Engineer: The target is a DUF3108 domain-containing protein from Thermomonas hydrothermalis: MHALRPLTLLLLLATAPAWAIKPFVADYDANWKGVPADARISLQPQDGNRWRYELSVQNAVGSARQVTVFEERNGQLRPLSGSDSAQLLFKKSQKDARYDWTAREARWSGDVKPDRTGPVALQDGDIDGMLVNLAIQRDLASGKPLRYRVVDNGTAHQQTYQAQGKDTLDIGGQKIQATRVVRSDDDRQILVWIAPDIPAPVRIVQRKAGQTELELTLRTLR

The starting design is a 65-residue minibinder: MEEMMKGMSPKKKKKFKKIVKETDKLFDDITNGGESVSEDDERFYSSKTLIVQAIFYAAYLLEKL

Predicted structure:
Amino acid sequence: MHALRPLTLLLLLATAPAWAIKPFVADYDANWKGVPADARISLQPQDGNRWRYELSVQNAVGSARQVTVFEERNGQLRPLSGSDSAQLLFKKSQKDARYDWTAREARWSGDVKPDRTGPVALQDGDIDGMLVNLAIQRDLASGKPLRYRVVDNGTAHQQTYQAQGKDTLDIGGQKIQATRVVRSDDDRQILVWIAPDIPAPVRIVQRKAGQTELELTLRTLR
Amino acid sequence: MEEMMKGMSPKKKKKFKKIVKETDKLFDDITNGGESVSEDDERFYSSKTLIVQAIFYAAYLLEKL
């Protein structure tokens, strides 16, 4: 009876992925200081190991759209390009990013300040600002530190998030338990709620001086 | 655009133009730099987030029109 192997049990545990990338379309109810908007976050496959990750927000007076194309390999997320477009009333903007991993440089063009065009030298593990929430989703599942070197907008900065407990959220009449993940600096906070079987954030909150300013609440996921 | 002001009183048209001027400056300052954006906000938030906030802020001002 003792001859049955703990190795068989270990192999079963070792084959259970902590996180696996999967496509989704998540629609959100967005609210900023009482003003509603529609938001969408989507993740869709492209050729090979490339993925298209998009955030869009729109209301009656404007829209913003951010797209990152990235490579996924063995859990590593490598941004390749970024496109950031916006319209507000009668103004438009367009900004593009390129991440060249052969040259190990990132550069920005379009509607960018002259001192924000790069180049910025890339290090292994660098991500753009769009990929932060996806990286949190990956690393929370495996218990890794939520620390990221973010290369975006002509700069490189470290961002550190901390899991600070769990909350039960009411999403579409369902109660969902999610981990609350927080980044703070001075009087500003970003809070993200991540649930284990939901591939997109369940809730995102931005606070300033103790007041919630922006809130995204997951409405639908497919 | 003049089509968006159709049917507005003279006072509402003046308020609308003031809102557009203010939000145009905010949009430009986020994109190109300027006094409308605090250094603390620029450091903490991405320019993408600041644009989204400006879109909301413009809608807020227009609701009060």

How does it sit?

Analyst: The structures and binding effects here, however plausible, are computed rather than measured. The binder lies mostly against the target's strands. In its helix 3, F56 nestles among target residues including W32, V35 and L214, while I55 meets target G62, S63 and L88. Helix 1 sets F27 against the target's stretch from A86 to S93. Helix 2 lays F44 along target R183 to I190, and its D41 forms salt bridges with target R188 and K208.

Engineer: What does S47->P + V52->I do in helix 3?

Analyst: Predicted binding is improved, and this becomes the working design. Proline gives up serine's hydrogen bonds to target K95 and N153 and rests against N153. Isoleucine keeps valine's contact with target V57 and also reaches A64. Elsewhere, binder I55 gains a backbone hydrogen bond to target N59, and binder K48 loses its salt bridge to target D152. Fuller nonpolar packing may help, but neither replacement is isolated.

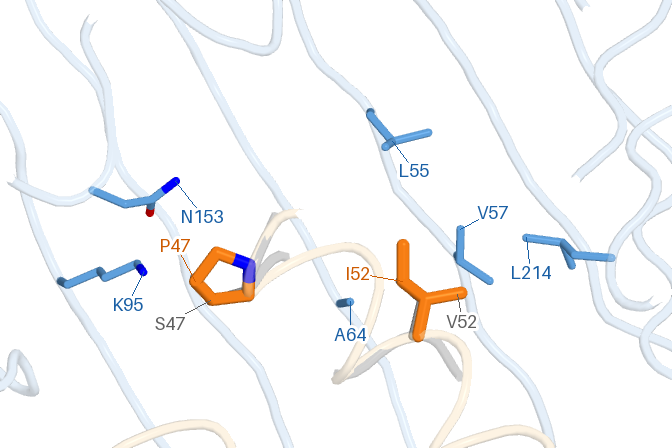
S47->P + V52->I near target V57, A64, K95 and N153, with old side chains gray, new ones orange and target residues blue. Dashes in these pictures mark polar contacts in a single prediction; the text goes by what most predictions agree on, which may be fewer bonds.

Engineer: And K48->R + E63->A in the same helix?

Analyst: Predicted binding is about the same, so neither is kept. Lysine has a salt bridge with target D84, a hydrogen bond to the S85 backbone and contact with A64. Arginine exchanges these for packing against target Q66 and M130. Alanine removes only a marginal contact with target V35.

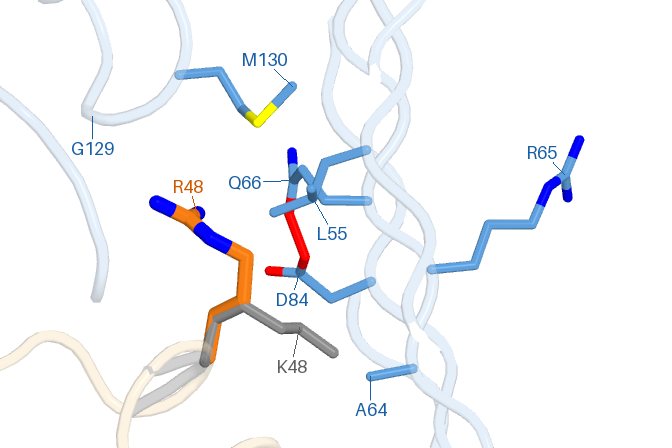
K48->R among target A64, Q66, D84 and M130.

Engineer: What about T31->V + N32->Y in helix 1?

Analyst: The predicted effect is positive, and both join the working design. Valine touches target D111 as threonine does. Asparagine only grazes target K113, whereas tyrosine lies against D111 and V112 and hydrogen-bonds to D111. The ring plausibly covers this target loop better, though valine may contribute too.

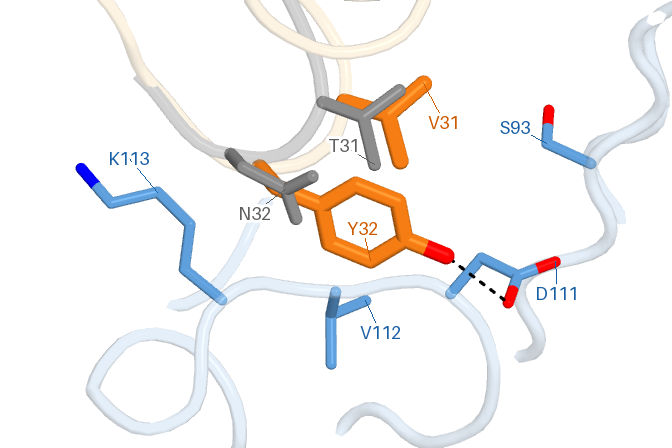
T31->V + N32->Y beside target D111, V112 and K113.

Engineer: How does Y32->M + G33->P fare, where helix 1 turns into a loop?

Analyst: Predicted binding is greatly reduced, and the pair is dropped. Methionine touches target V112 and K113 but loses D111, and proline also meets K113. Farther away, binder D40 loses its salt bridge to target R188. Proline cannot adopt many backbone shapes open to glycine, so it may distort the loop, but its effect cannot be separated from losing the ring.

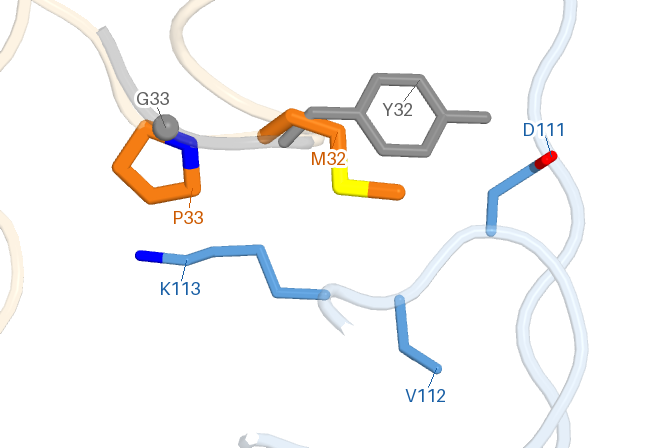
Y32->M + G33->P beside target D111, V112 and K113.

Engineer: Take F16->Y + S38->R, in helix 1 and the following loop.

Analyst: The predicted effect is neutral, so the working design stands. Phenylalanine packs against target F90, while tyrosine only brushes L89 and F90. Arginine replaces a serine that hardly reaches target R188, bringing positive charge near R188 and K208. Both look unfavorable, and the contacts do not clearly explain the tolerance.

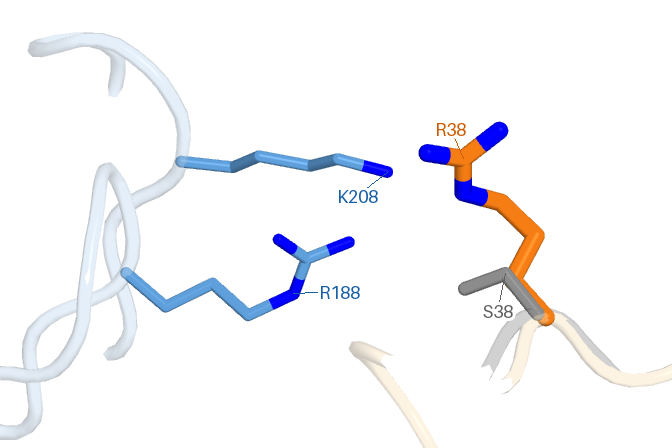
S38->R near target R188 and K208.

Engineer: What comes of T49->S + Y60->F in helix 3?

Analyst: This step leaves predicted binding essentially unchanged and is not carried forward. Serine turns a faint contact with target Q206 into a hydrogen bond, while binder D40 loses its bridge to target R188. Phenylalanine meets target V35 just as tyrosine does, suggesting that this nonpolar contact needs no hydroxyl.

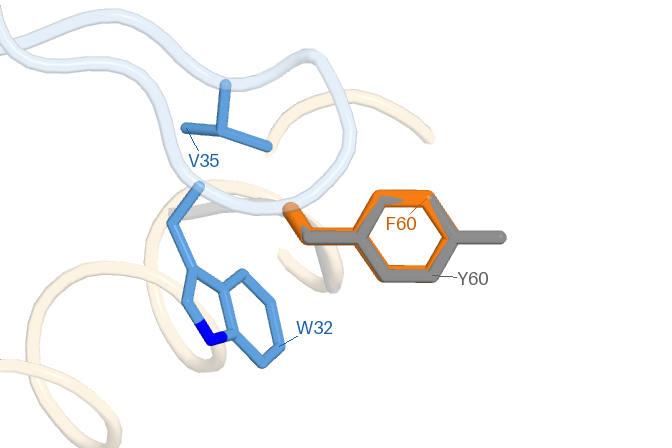
Y60->F beside target W32 and V35.

Engineer: And K48->R + Q53->M, also in helix 3?

Analyst: There is no real change in predicted binding, and neither stays. Arginine again leaves target D84 for Q66 and M130. Methionine gives up glutamine's hydrogen bond to target Q206 and only skims that residue, W32, E213 and L214. The bond therefore seems dispensable.

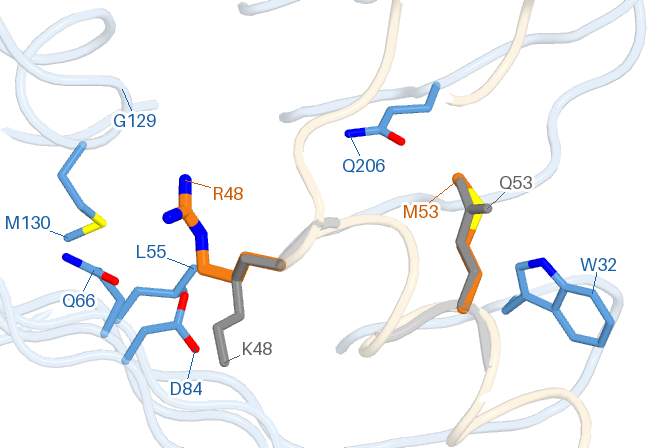
K48->R + Q53->M with target W32, Q66, D84, M130 and Q206.

Engineer: What if the pair is P47->N + K48->R?

Analyst: Predicted binding holds level, so P47 and K48 remain. Asparagine hydrogen-bonds to target N153 where proline packs, and arginine trades target D84 for L55, Q66 and M130. Binder I55 loses its backbone bond to target N59. Proline is apparently not the only workable residue here.

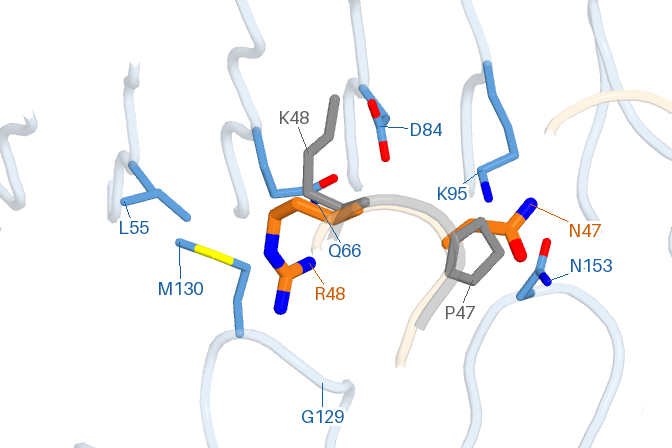
P47->N + K48->R near target Q66, D84, M130 and N153.

Engineer: How about P47->A + I55->T in that helix?

Analyst: The predicted effect is negative, and both are discarded. Alanine has only a light touch on target K95 and N153. Threonine retains the backbone bond to target N59 and contact with G62 and L88, but loses S63. A smaller, polar side chain may suit this patch poorly, although the alanine could share the blame.

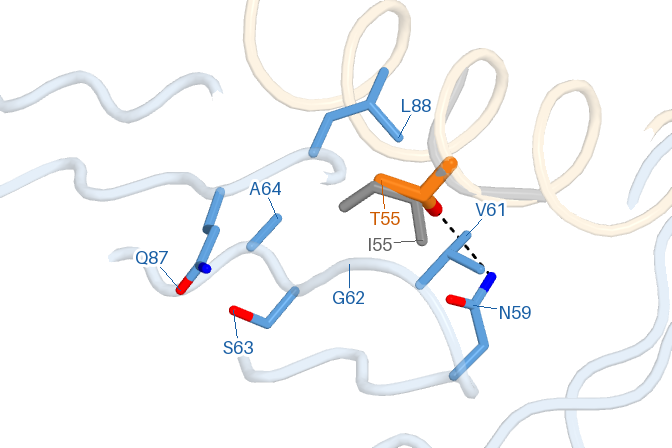
I55->T among target N59, G62, S63 and L88.

Engineer: And S46->K + I55->V, which includes the loop before helix 3?

Analyst: Predicted binding is reduced, so the working design stays put. Serine scarcely meets target N153, while lysine reaches G129 and hydrogen-bonds to its backbone. Valine keeps target N59 and G62 but loses S63 and L88. Both steps that shrink binder I55 fare worse, which suggests that its bulk matters, though each includes another replacement.

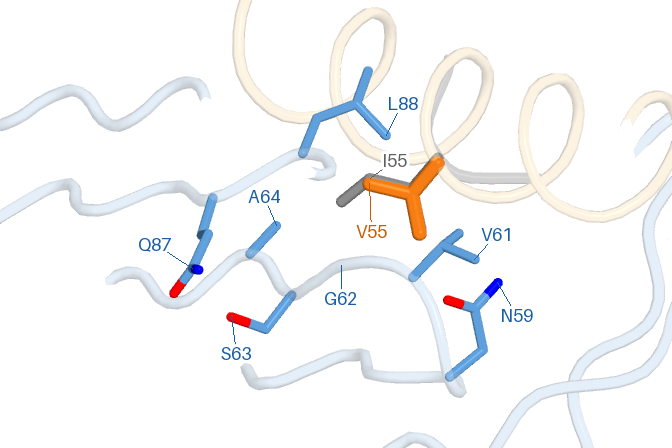
I55->V among target N59, G62, S63 and L88.

Engineer: What does R43->N + Y60->W do, across helices 2 and 3?

Analyst: Its predicted effect is neutral, and it is set aside. Asparagine loses arginine's salt bridge to target D185, and binder K48 loses its bridge to target D84. The larger tryptophan ring touches target W32 as well as V35. Added packing may offset the lost charge pairs, or none may matter much.

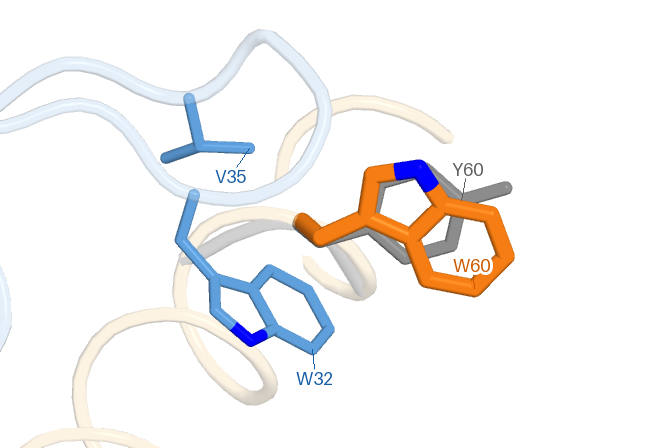
Y60->W beside target W32 and V35.

Engineer: Consider K48->E + Q53->S in helix 3.

Analyst: Predicted binding stays about where it is, and neither is adopted. Glutamate puts negative charge near target D84, lysine's former partner, but finds a salt bridge with K95 and a hydrogen bond to N153. Serine loses the bond to target Q206. With both charges nearby on the target, binder position 48 seems able to take either sign.

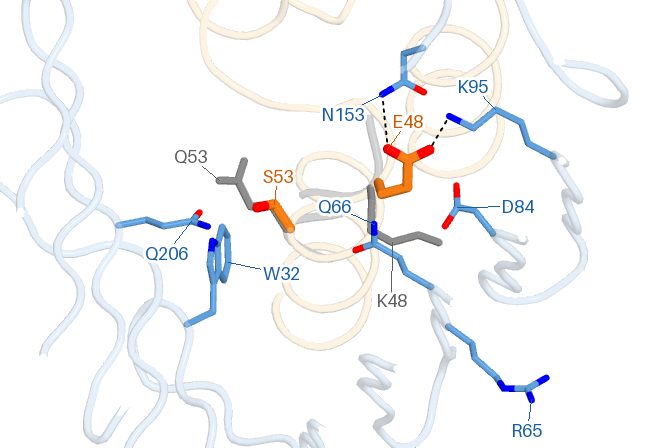
K48->E + Q53->S with target D84, K95, N153 and Q206.

Engineer: And the neighboring replacements K48->N + T49->D?

Analyst: They make no appreciable difference to predicted binding and are left out. Asparagine hydrogen-bonds to target Q66 in place of lysine's bridge to D84. Aspartate, like threonine, is only just in reach of target Q206. Binder position 48 appears not to need a charge at all.

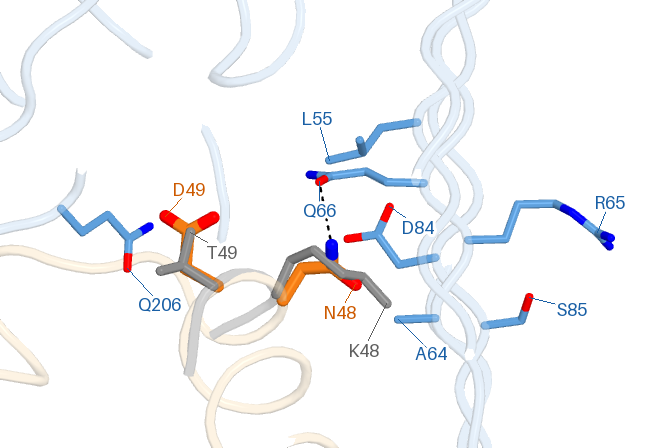
K48->N + T49->D near target Q66, D84 and Q206.

Engineer: What happens with I51->E + I52->V, farther along helix 3?

Analyst: The step reduces predicted binding, so both isoleucines stay. Binder I51 lightly touches target A64 and A86. Glutamate there contacts A86 and hydrogen-bonds to target S93, but sits near the negative D84. Valine keeps target V57 and loses A64, and binder D40 and R43 lose their salt bridges. Repulsion and the cost of partly burying a charge are plausible causes.

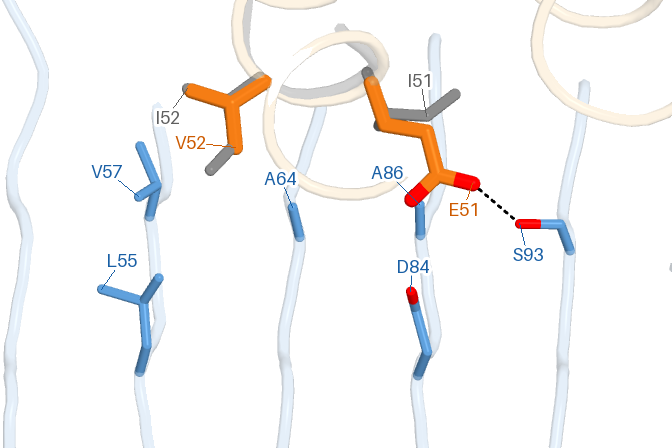
I51->E + I52->V among target V57, A64, D84, A86 and S93.

Engineer: How does Y32->H + F44->H turn out, in helices 1 and 2?

Analyst: Predicted binding is roughly unchanged, and the working design is retained. Binder H32 loses tyrosine's hydrogen bond and only grazes target D111 and K113. Binder H44 gives up the backbone bond to target R183 and part of phenylalanine's packing, but stays against D185 and R188 and hydrogen-bonds to D186. A polar ring may suit this charged patch well enough to compensate.

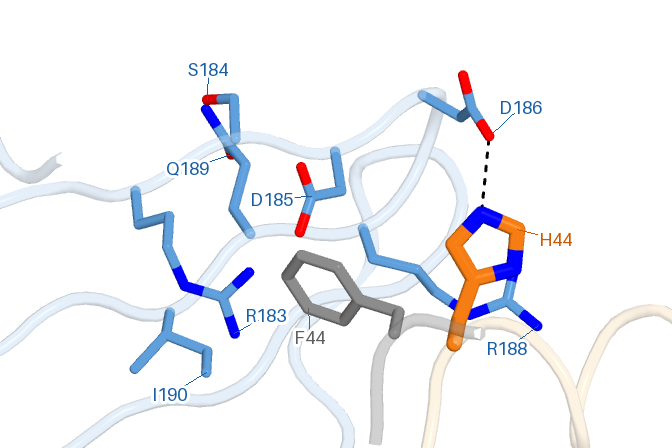
F44->H beside target R183, D185, D186 and R188.

Engineer: And D24->W + F56->V, in helices 1 and 3?

Analyst: Here the predicted effect is negative, and neither is kept. Tryptophan retains aspartate's contact with target K91 and adds hydrogen bonds to the L88 and L89 backbone, but binder F16 and V20 come away from target F90. Valine touches only target W32, where phenylalanine also reaches A30, N31, V35, P36, A37 and L214. Emptying that largely nonpolar site is a likely cost, though the disturbance around helix 1 may count too.

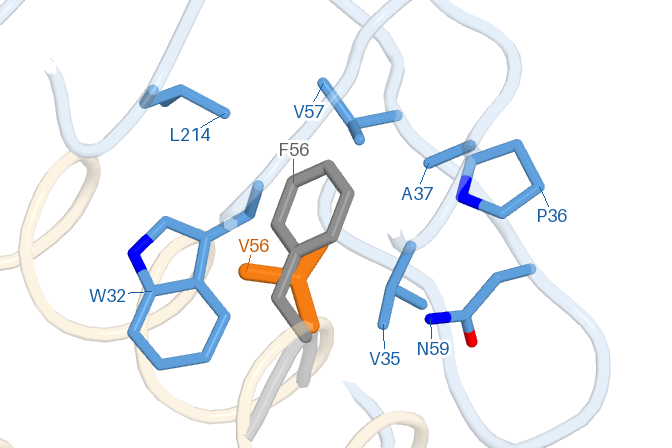
F56->V among target W32, V35, P36, A37 and L214.

Engineer: What about Y32->F + I52->V, in the same two helices?

Analyst: The result is a tie in predicted binding, so nothing is replaced. Phenylalanine still lies against target D111 and V112 without the hydrogen bond, and valine again keeps target V57 but loses A64. Neither the hydroxyl nor the extra carbon seems essential. That points toward I51->E as the likelier problem in the earlier step containing I52->V.

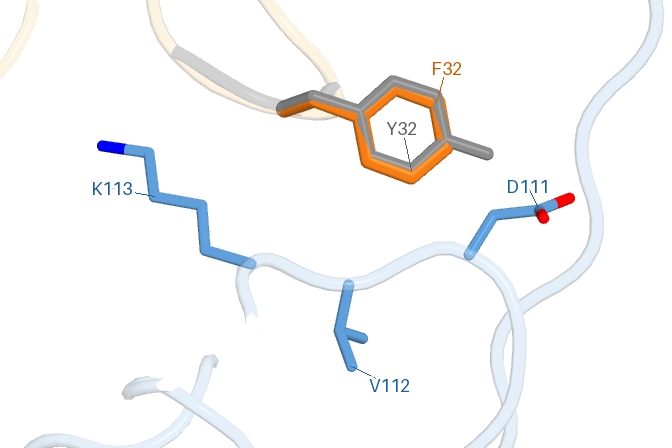
Y32->F beside target D111, V112 and K113.

Engineer: And F27->I + A59->Q, again in helices 1 and 3?

Analyst: Predicted binding shows no clear shift, and the pair is not taken up. Isoleucine holds target L88 and K91 but loses the ring's contacts with A86, K92 and S93. Glutamine reaches farther than alanine, meeting target V35 and hydrogen-bonding to N59 and the A60 backbone. A gain at one site may mask a loss at the other.

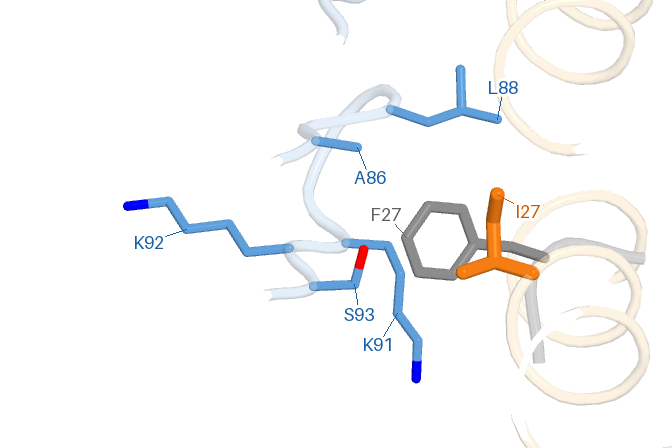
F27->I near target A86, L88, K91, K92 and S93.

Engineer: Which design comes out best overall?

Analyst: The one carrying T31->V + N32->Y + S47->P + V52->I: MEEMMKGMSPKKKKKFKKIVKETDKLFDDIVYGGESVSEDDERFYSPKTLIIQAIFYAAYLLEKL

Its predicted binding is greatly improved over the start, and its interface is modelled with confidence.

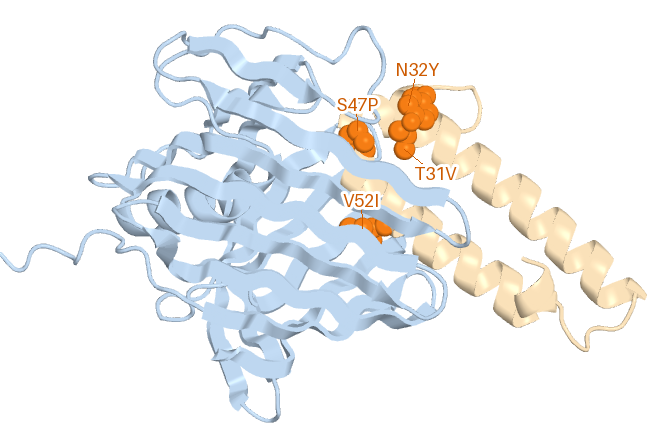
The whole final complex, with the target pale blue, the binder pale orange and the side chains that differ from the start as orange spheres.

Engineer: So what does this target want from a binder?

Analyst: The predictions favor nonpolar packing from helix 3 against the target's strands, though paired replacements make each assignment an inference. The strongest candidates are a large aromatic at binder position 56, by target W32 and V35, and a full-sized isoleucine at 55, by target G62, S63 and L88. Binder position 52 takes isoleucine or valine, and 47 takes proline or asparagine. At binder 32, alongside V31, they favor a ring facing the target's D111 loop, with tyrosine, phenylalanine and histidine all tolerated.

Binder F27 and F44 make broad contacts, yet each can be replaced when new hydrogen bonds appear in the same step. Binder positions 48, 49 and 53 are permissive, and 60 accepts other aromatics. The predictions argue against shrinking binder I55 or F56, placing an acid at 51 near target D84, or combining loss of the ring at binder 32 with proline at 33. They also give little reason to trade snug packing for extra hydrogen bonds.